The target was a DUF4911 domain-containing protein from Aquificota.

Target sequence: MQFVEIAPDYFVNAAKVVQFRLLYLPERGGYCWVFTLEGGKNLFSIPFGDEEEARQWLAESFSGLSRLTERRRLEHREYDPTA

Starting minibinder, the first reference: SLNLSARWARYYIVGAINALKEGYAKAVKEKLAYLIRSNFEAVRRFAREFRRLLDEGKSKEEILEFARENWREVLRRAEEAEAQ

Folding the sequences together gives this model.
Amino acid sequence: MQFVEIAPDYFVNAAKVVQFRLLYLPERGGYCWVFTLEGGKNLFSIPFGDEEEARQWLAESFSGLSRLTERRRLEHREYDPTA
Amino acid sequence: SLNLSARWARYYIVGAINALKEGYAKAVKEKLAYLIRSNFEAVRRFAREFRRLLDEGKSKEEILEFARENWREVLRRAEEAEAQ
Repeated sequence: MQFVEIAPDYFVNAAKVVQFRLLYLPERGGYCWVFTLEGGKNLFSIPFGDEEEARQWLAESFSGLSRLTERRRLEHREYDPTA
Repeated sequence: SLNLSARWARYYIVGAINALKEGYAKAVKEKLAYLIRSNFEAVRRFAREFRRLLDEGKSKEEILEFARENWREVLRRAEEAEAQ
């Protein structure tokens, strides 16, 4: 059983996540993963600065997904919100 | 105080700056409220000053300049404190 911290002190059972979507939610501060649980409830990740940071976090946090971002990670520059 | 990792502090700082750029004042204040409670002194000081500038009515551009000047050093100090 794997629990993933999707926000500070907020853990979700990864086995109960049936889908996830990346949405741009500027009212929350950036790109957020929306996780849909068994039963239909939606949970939100913390915001990310760009899509690549969001995808990198997902790959690092959920086992078995690291291949999805490996190639892009090698070329990705750290996001700077003040640029 | 909140026991945030430096990684989570980074996400909240970035989130506050982005929300400011987009004009979502409530989201900015919510993010700063978390950061003001951080276990990292550098992060708390940054968040208080950010909030002070907002409360004084400084322009978005002025506050973004403050953030640009400070946010990387704040995170560097948080990372150092965490490694102790």

All structures and binding outcomes here were computed predictions, and none was measured in an experiment.

The first variant carried Y11W, and its predicted binding was weaker than that of the reference. Binder Y11, in helix 1, had rested against target I46, F48 and W57. Tryptophan may have fitted this hydrophobic patch less well, but the variant could not be placed reliably on the target.

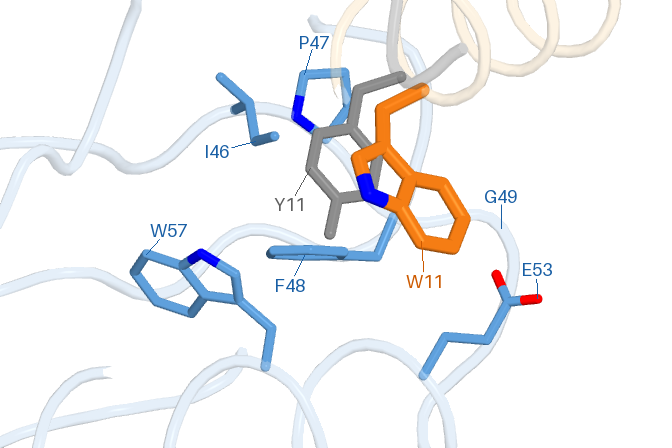
Y11W is shown with the old side chain in gray, the new one in orange, and target residues, including I46, F48 and W57, in blue. Throughout, dashed lines are the polar contacts of just the one model drawn; the text counts only contacts that most of the models share.

With I17V and Y24W together, the binder was predicted to bind less tightly. Binder I17 had touched target P81 and T82, while binder Y24, in a loop, had lain against target P26 and E27. The new binding geometry was uncertain, and neither mutation could be blamed individually.

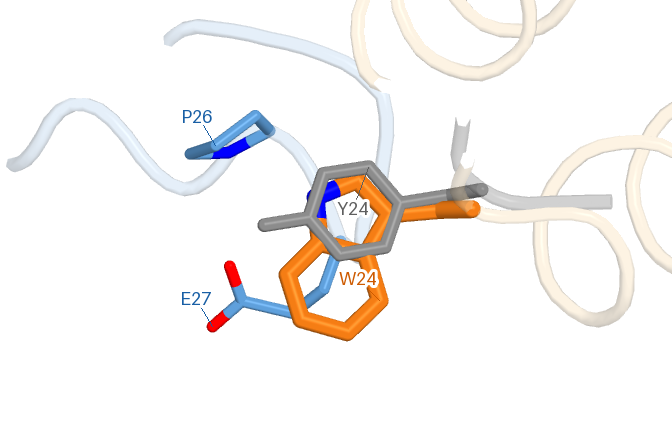
Y24W is shown beside target P26 and E27.

According to the model, E69R likely had no effect on binding. This helix 4 position made no lasting target contact with either charge, which may explain the indifference. The starting design remained the reference.

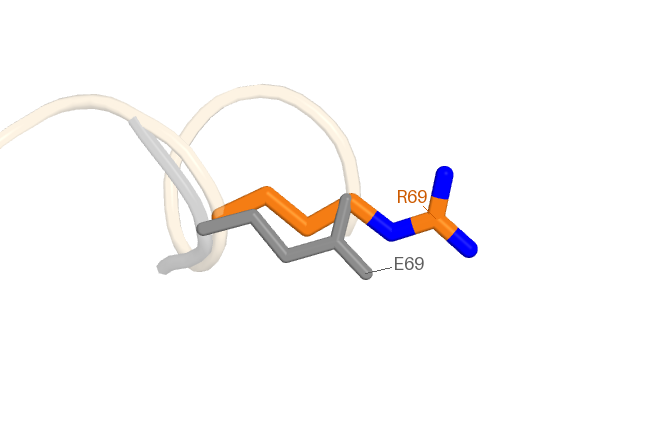
E69R is shown with no target residue near enough to draw.

In this binder, Y24K reduced predicted binding. A flexible, charged chain replaced the ring that had met target P26 and E27. Lysine might seem a natural partner for that glutamate, but no dependable bound structure emerged to support such a pairing.

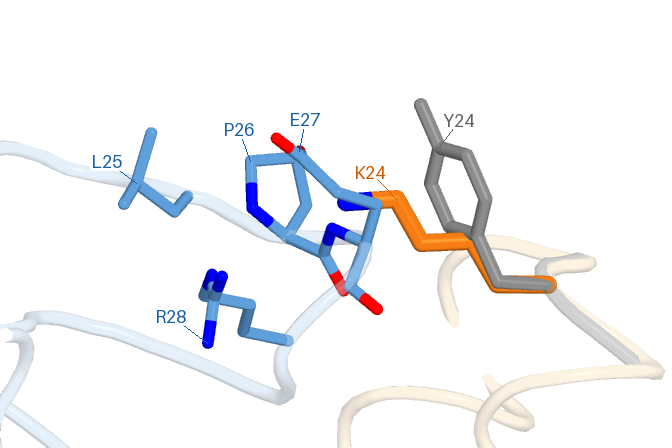
Y24K is overlaid on the reference pose, near target P26, E27 and R28.

For K31M, predicted affinity went sharply up. In helix 2, the binder's lysine had hydrogen-bonded to the backbone of target R28 and touched P47; methionine instead settled against target G29. Binder Y34 also reached target P8, while binder Y11 left target W57. An uncharged side chain plausibly suited this spot because it cost less to remove from water and put no positive charge near the target's arginine. This variant became the reference.

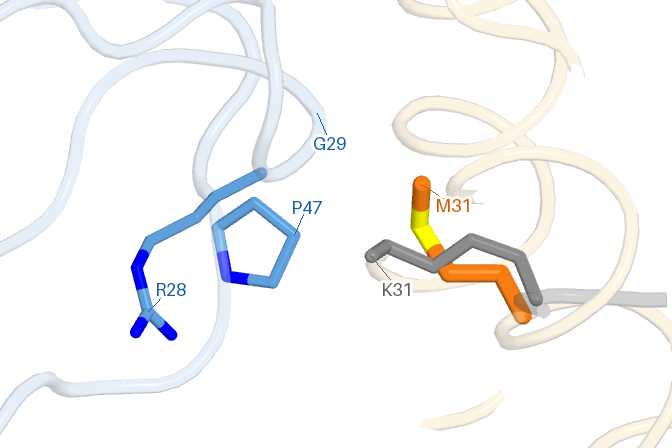
K31M is shown with target R28, G29 and P47.

The variant combining R10H and K21P showed a large loss in computed affinity. Binder R10 had formed a salt bridge with target E53, and binder K21 a hydrogen bond to the backbone of target P81. Histidine is shorter and mostly neutral, and proline can disrupt a helix. Either could have hurt, but the variant's placement was too uncertain to tell.

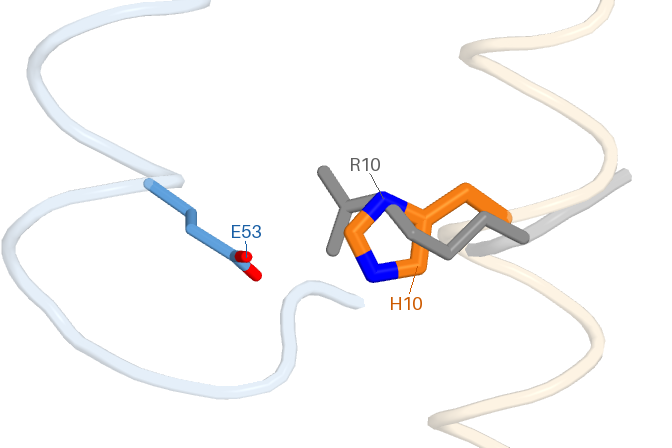
R10H is shown beside target E53.

Next came L4Y, whose predicted binding was on par with that of the reference. This loop position lost its contact with target P8, while binder M31 gained one with target R28. The mutation was not adopted at this step.

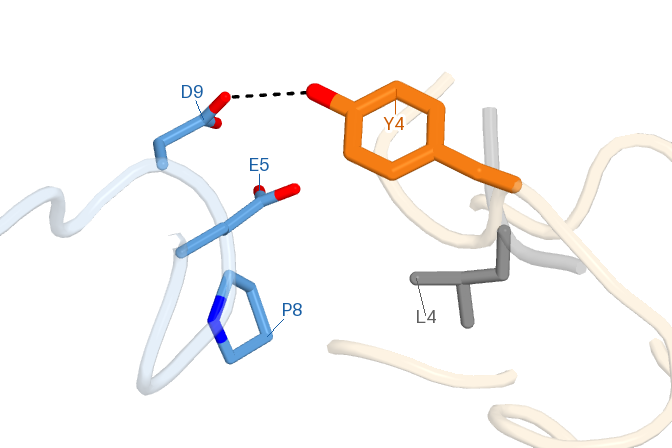
L4Y is shown near target E5, P8 and D9.

With L4Y, Y12I and Y24G together, the binder was expected to bind more tightly. This time binder Y4 did lie against target P8. Binder I12 kept target P8 but gave up I46 and P47, and binder G24 only grazed target E27. Elsewhere, binder L2 reached target D9, binder A27 met target R28, and binder M31 moved from target G29 to P47. The smaller side chains may have let the binder reseat itself, though no single mutation could take the credit. All three entered the new reference.

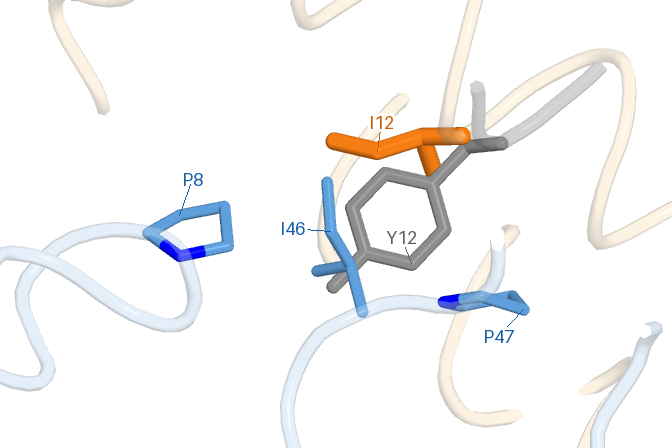
Y12I is shown with target P8, I46 and P47.

The model indicated that Y11W, made in this new background, likely diminished binding greatly. Tryptophan kept target I46 and F48 and added E53, Q56 and W57. However, binder R10 lost its salt bridge to target E78, and binder N18 lost its hydrogen bond and packing with target G29. The larger ring seemed to win local contacts at the expense of polar ones along the same helix.

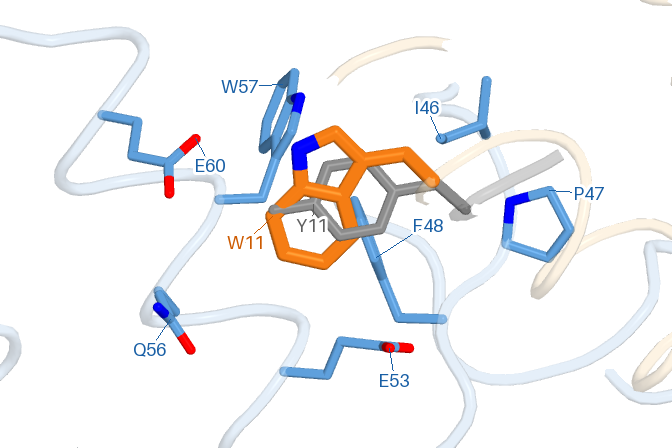
Y11W is shown among target I46, F48, E53, Q56 and W57.

W8Q, in helix 1, strongly reduced modelled binding. The binder's tryptophan had spread across target E5, I6, A7, P8 and I46, whereas glutamine merely brushed target E5 and W57. Binder Y4 also lost target P8. A smaller polar side chain apparently could not cover this broad, largely nonpolar surface.

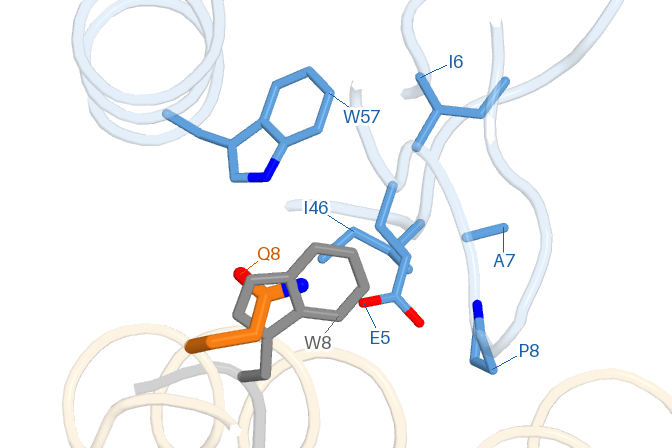
W8Q is shown with target E5 through P8, I46 and W57.

For Y11E, V14T and R68Y combined, predicted affinity went down. Binder E11 still touched target F48 and hydrogen-bonded to the backbone of G49, but it lost target I46 and brought a negative charge near E53. Binder T14 lacked valine's contacts with target Y79 and P81, and binder Y68 lacked arginine's hold on target T82. Charge repulsion and lost packing were both plausible causes.

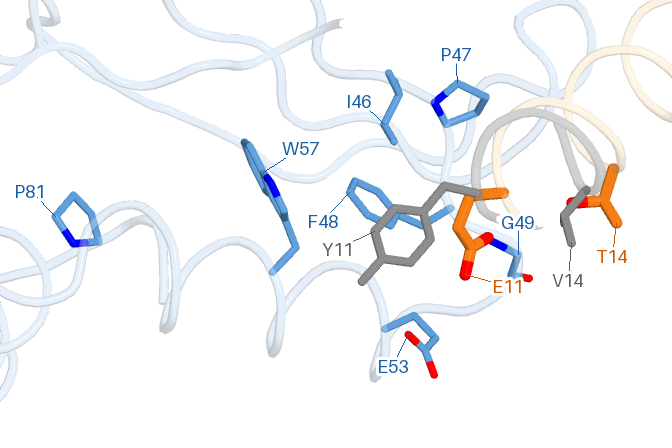
Y11E and V14T are shown with target residues including F48, G49, E53 and P81.

The variant pairing E22A with E69R suffered a large loss in predicted affinity. Binder position 22 still touched target P26, and position 69 still had no steady partner. Binder N18 lost its packing against target Y79, and binder R68 its hydrogen bond to the backbone of target T82, while binder W8 gained one to target E5. These indirect shifts did not clearly explain so large a drop.

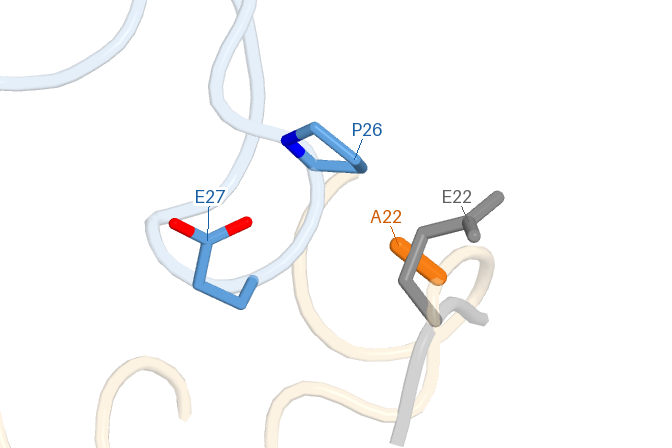
E22A is shown beside target P26 and E27.

The next variant carried R10W, and its computed binding was far weaker than that of the reference. The binder's arginine had formed salt bridges with target E53 and E78 and a hydrogen bond to the backbone of Y79. Tryptophan traded these for packing against target H76 and Y79. A site flanked by two carboxylates probably favored a long, positively charged side chain.

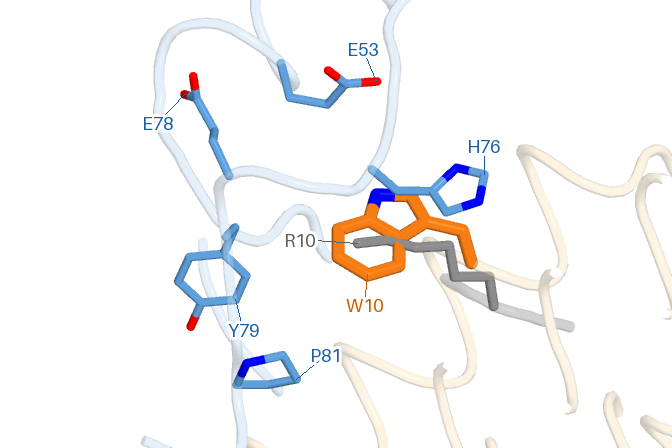
R10W is shown among target E53, H76, E78 and Y79.

With E22A and A33K, the binder was predicted to hold the target more tightly, and this variant became the reference. Binder A22, at the end of helix 1, now touched target E27 as well as P26. Binder position 33, in helix 2, made no persistent contact before or after. Removing a negative charge near target E27 may have helped, yet E22A had fared very poorly alongside E69R. The contacts did not explain the difference, so the gain belonged to the pair.

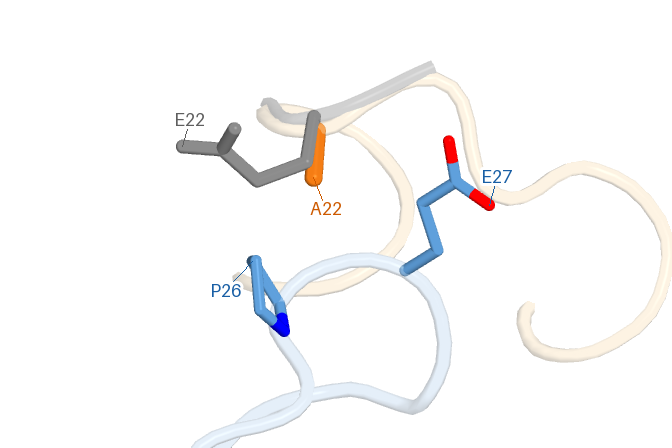
E22A is shown with target P26 and E27.

By the model's account, W8F with V14I likely diminished binding. Binder F8 retained target E5, A7, P8 and I46, and binder I14 retained target Y79 and P81. The unchanged partners offered no explanation, though a smaller ring or a bulkier branched chain may have fitted less snugly.

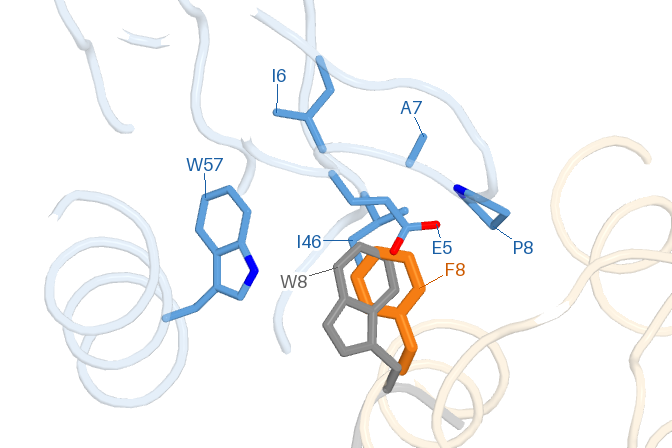
W8F is shown with target residues including E5, A7, P8 and I46.

M31I greatly reduced predicted binding. Both side chains touched target P47, but binder L2 lost target P8, binder Y11 exchanged target I46 for W57, and binder N18 lost its hydrogen bond to the backbone of target G29. Hydrophobicity alone was apparently insufficient: isoleucine branches close to the backbone and may have shifted the binder where flexible methionine could adapt.

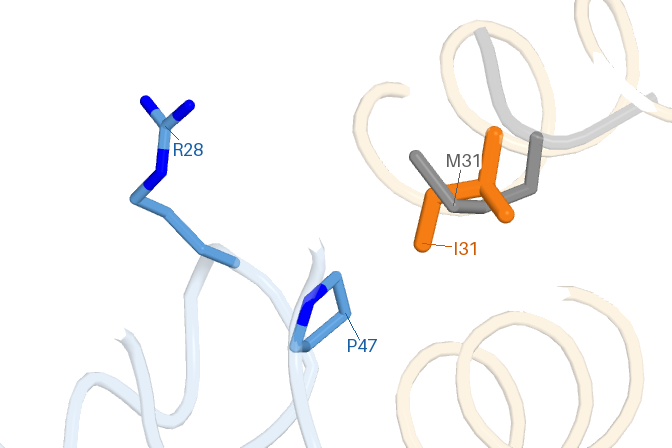
M31I is shown beside target R28 and P47.

For Y4L, V14T and I17V together, modelled affinity fell steeply. Binder L4 kept target P8, but binder T14 left target Y79 and P81 and only skimmed G29, while binder V17 no longer held target P81 and T82. Binder R10 also lost its hydrogen bond to the backbone of target Y79. A loosened grip on the target's C-terminal loop was the likely cause, although the mutations were not tested separately here.

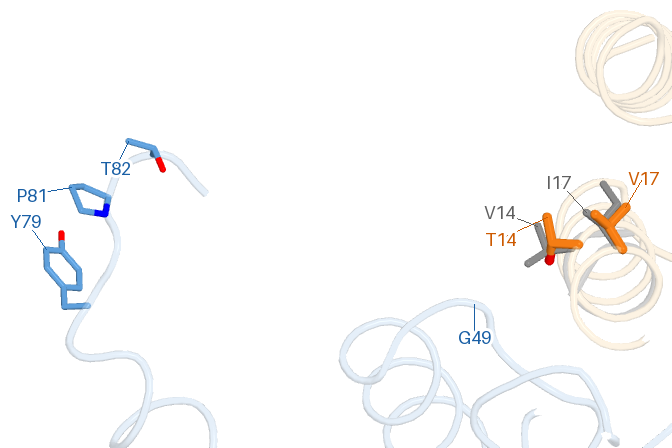
V14T and I17V are shown with target G49, Y79, P81 and T82.

The best design overall was therefore the variant that added E22A and A33K to the earlier K31M, L4Y, Y12I and Y24G. It was predicted to bind far better than the starting design, with a confidently modelled interface.

Final sequence: SLNYSARWARYIIVGAINALKAGGAKAVKEMLKYLIRSNFEAVRRFAREFRRLLDEGKSKEEILEFARENWREVLRRAEEAEAQ

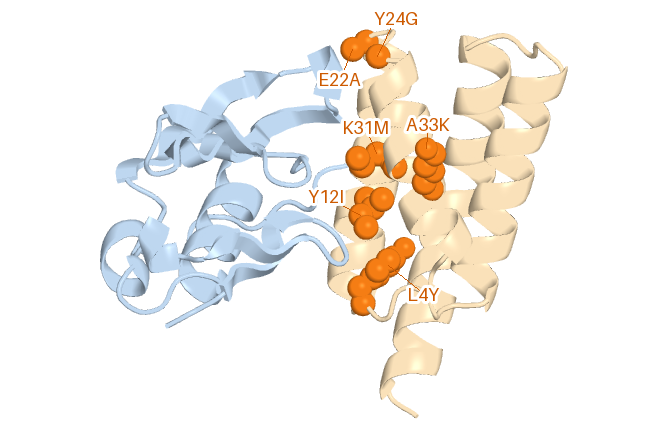
The final complex is shown with the target in pale blue, the binder in pale orange, and side chains that differ from the start as orange spheres.

Against this target, the predictions favored an interface carried mainly by binder helix 1. Its nonpolar anchors were tryptophan at position 8, against target P8 and I46; tyrosine at 11, against target I46 and F48; and valine at 14 with isoleucine at 17, around target P81. Its polar contacts came from arginine at 10, between target E53 and E78, and from binder N18, hydrogen-bonded to target G29 and Y79. Binder R7 paired with target E60, binder K21 met the backbone of target P81, and binder R68, W71 and R72 held target D80 through T82, although these residues and N18 were never changed alone.

Around that core, the predictions favored flexible, uncharged methionine at binder position 31 over lysine or isoleucine. Smaller residues at 12, 22 and 24 were favored only as parts of particular combinations. The changes to avoid were tryptophan at 10 or 11, glutamine at 8, lysine at 24 and, on evidence from combined mutations, an acid at 11 or polar or shorter side chains at 14 and 17. Predicted binding appeared to depend more on preserving packing and polar contacts along the whole helix than on enlarging any one side chain's footprint.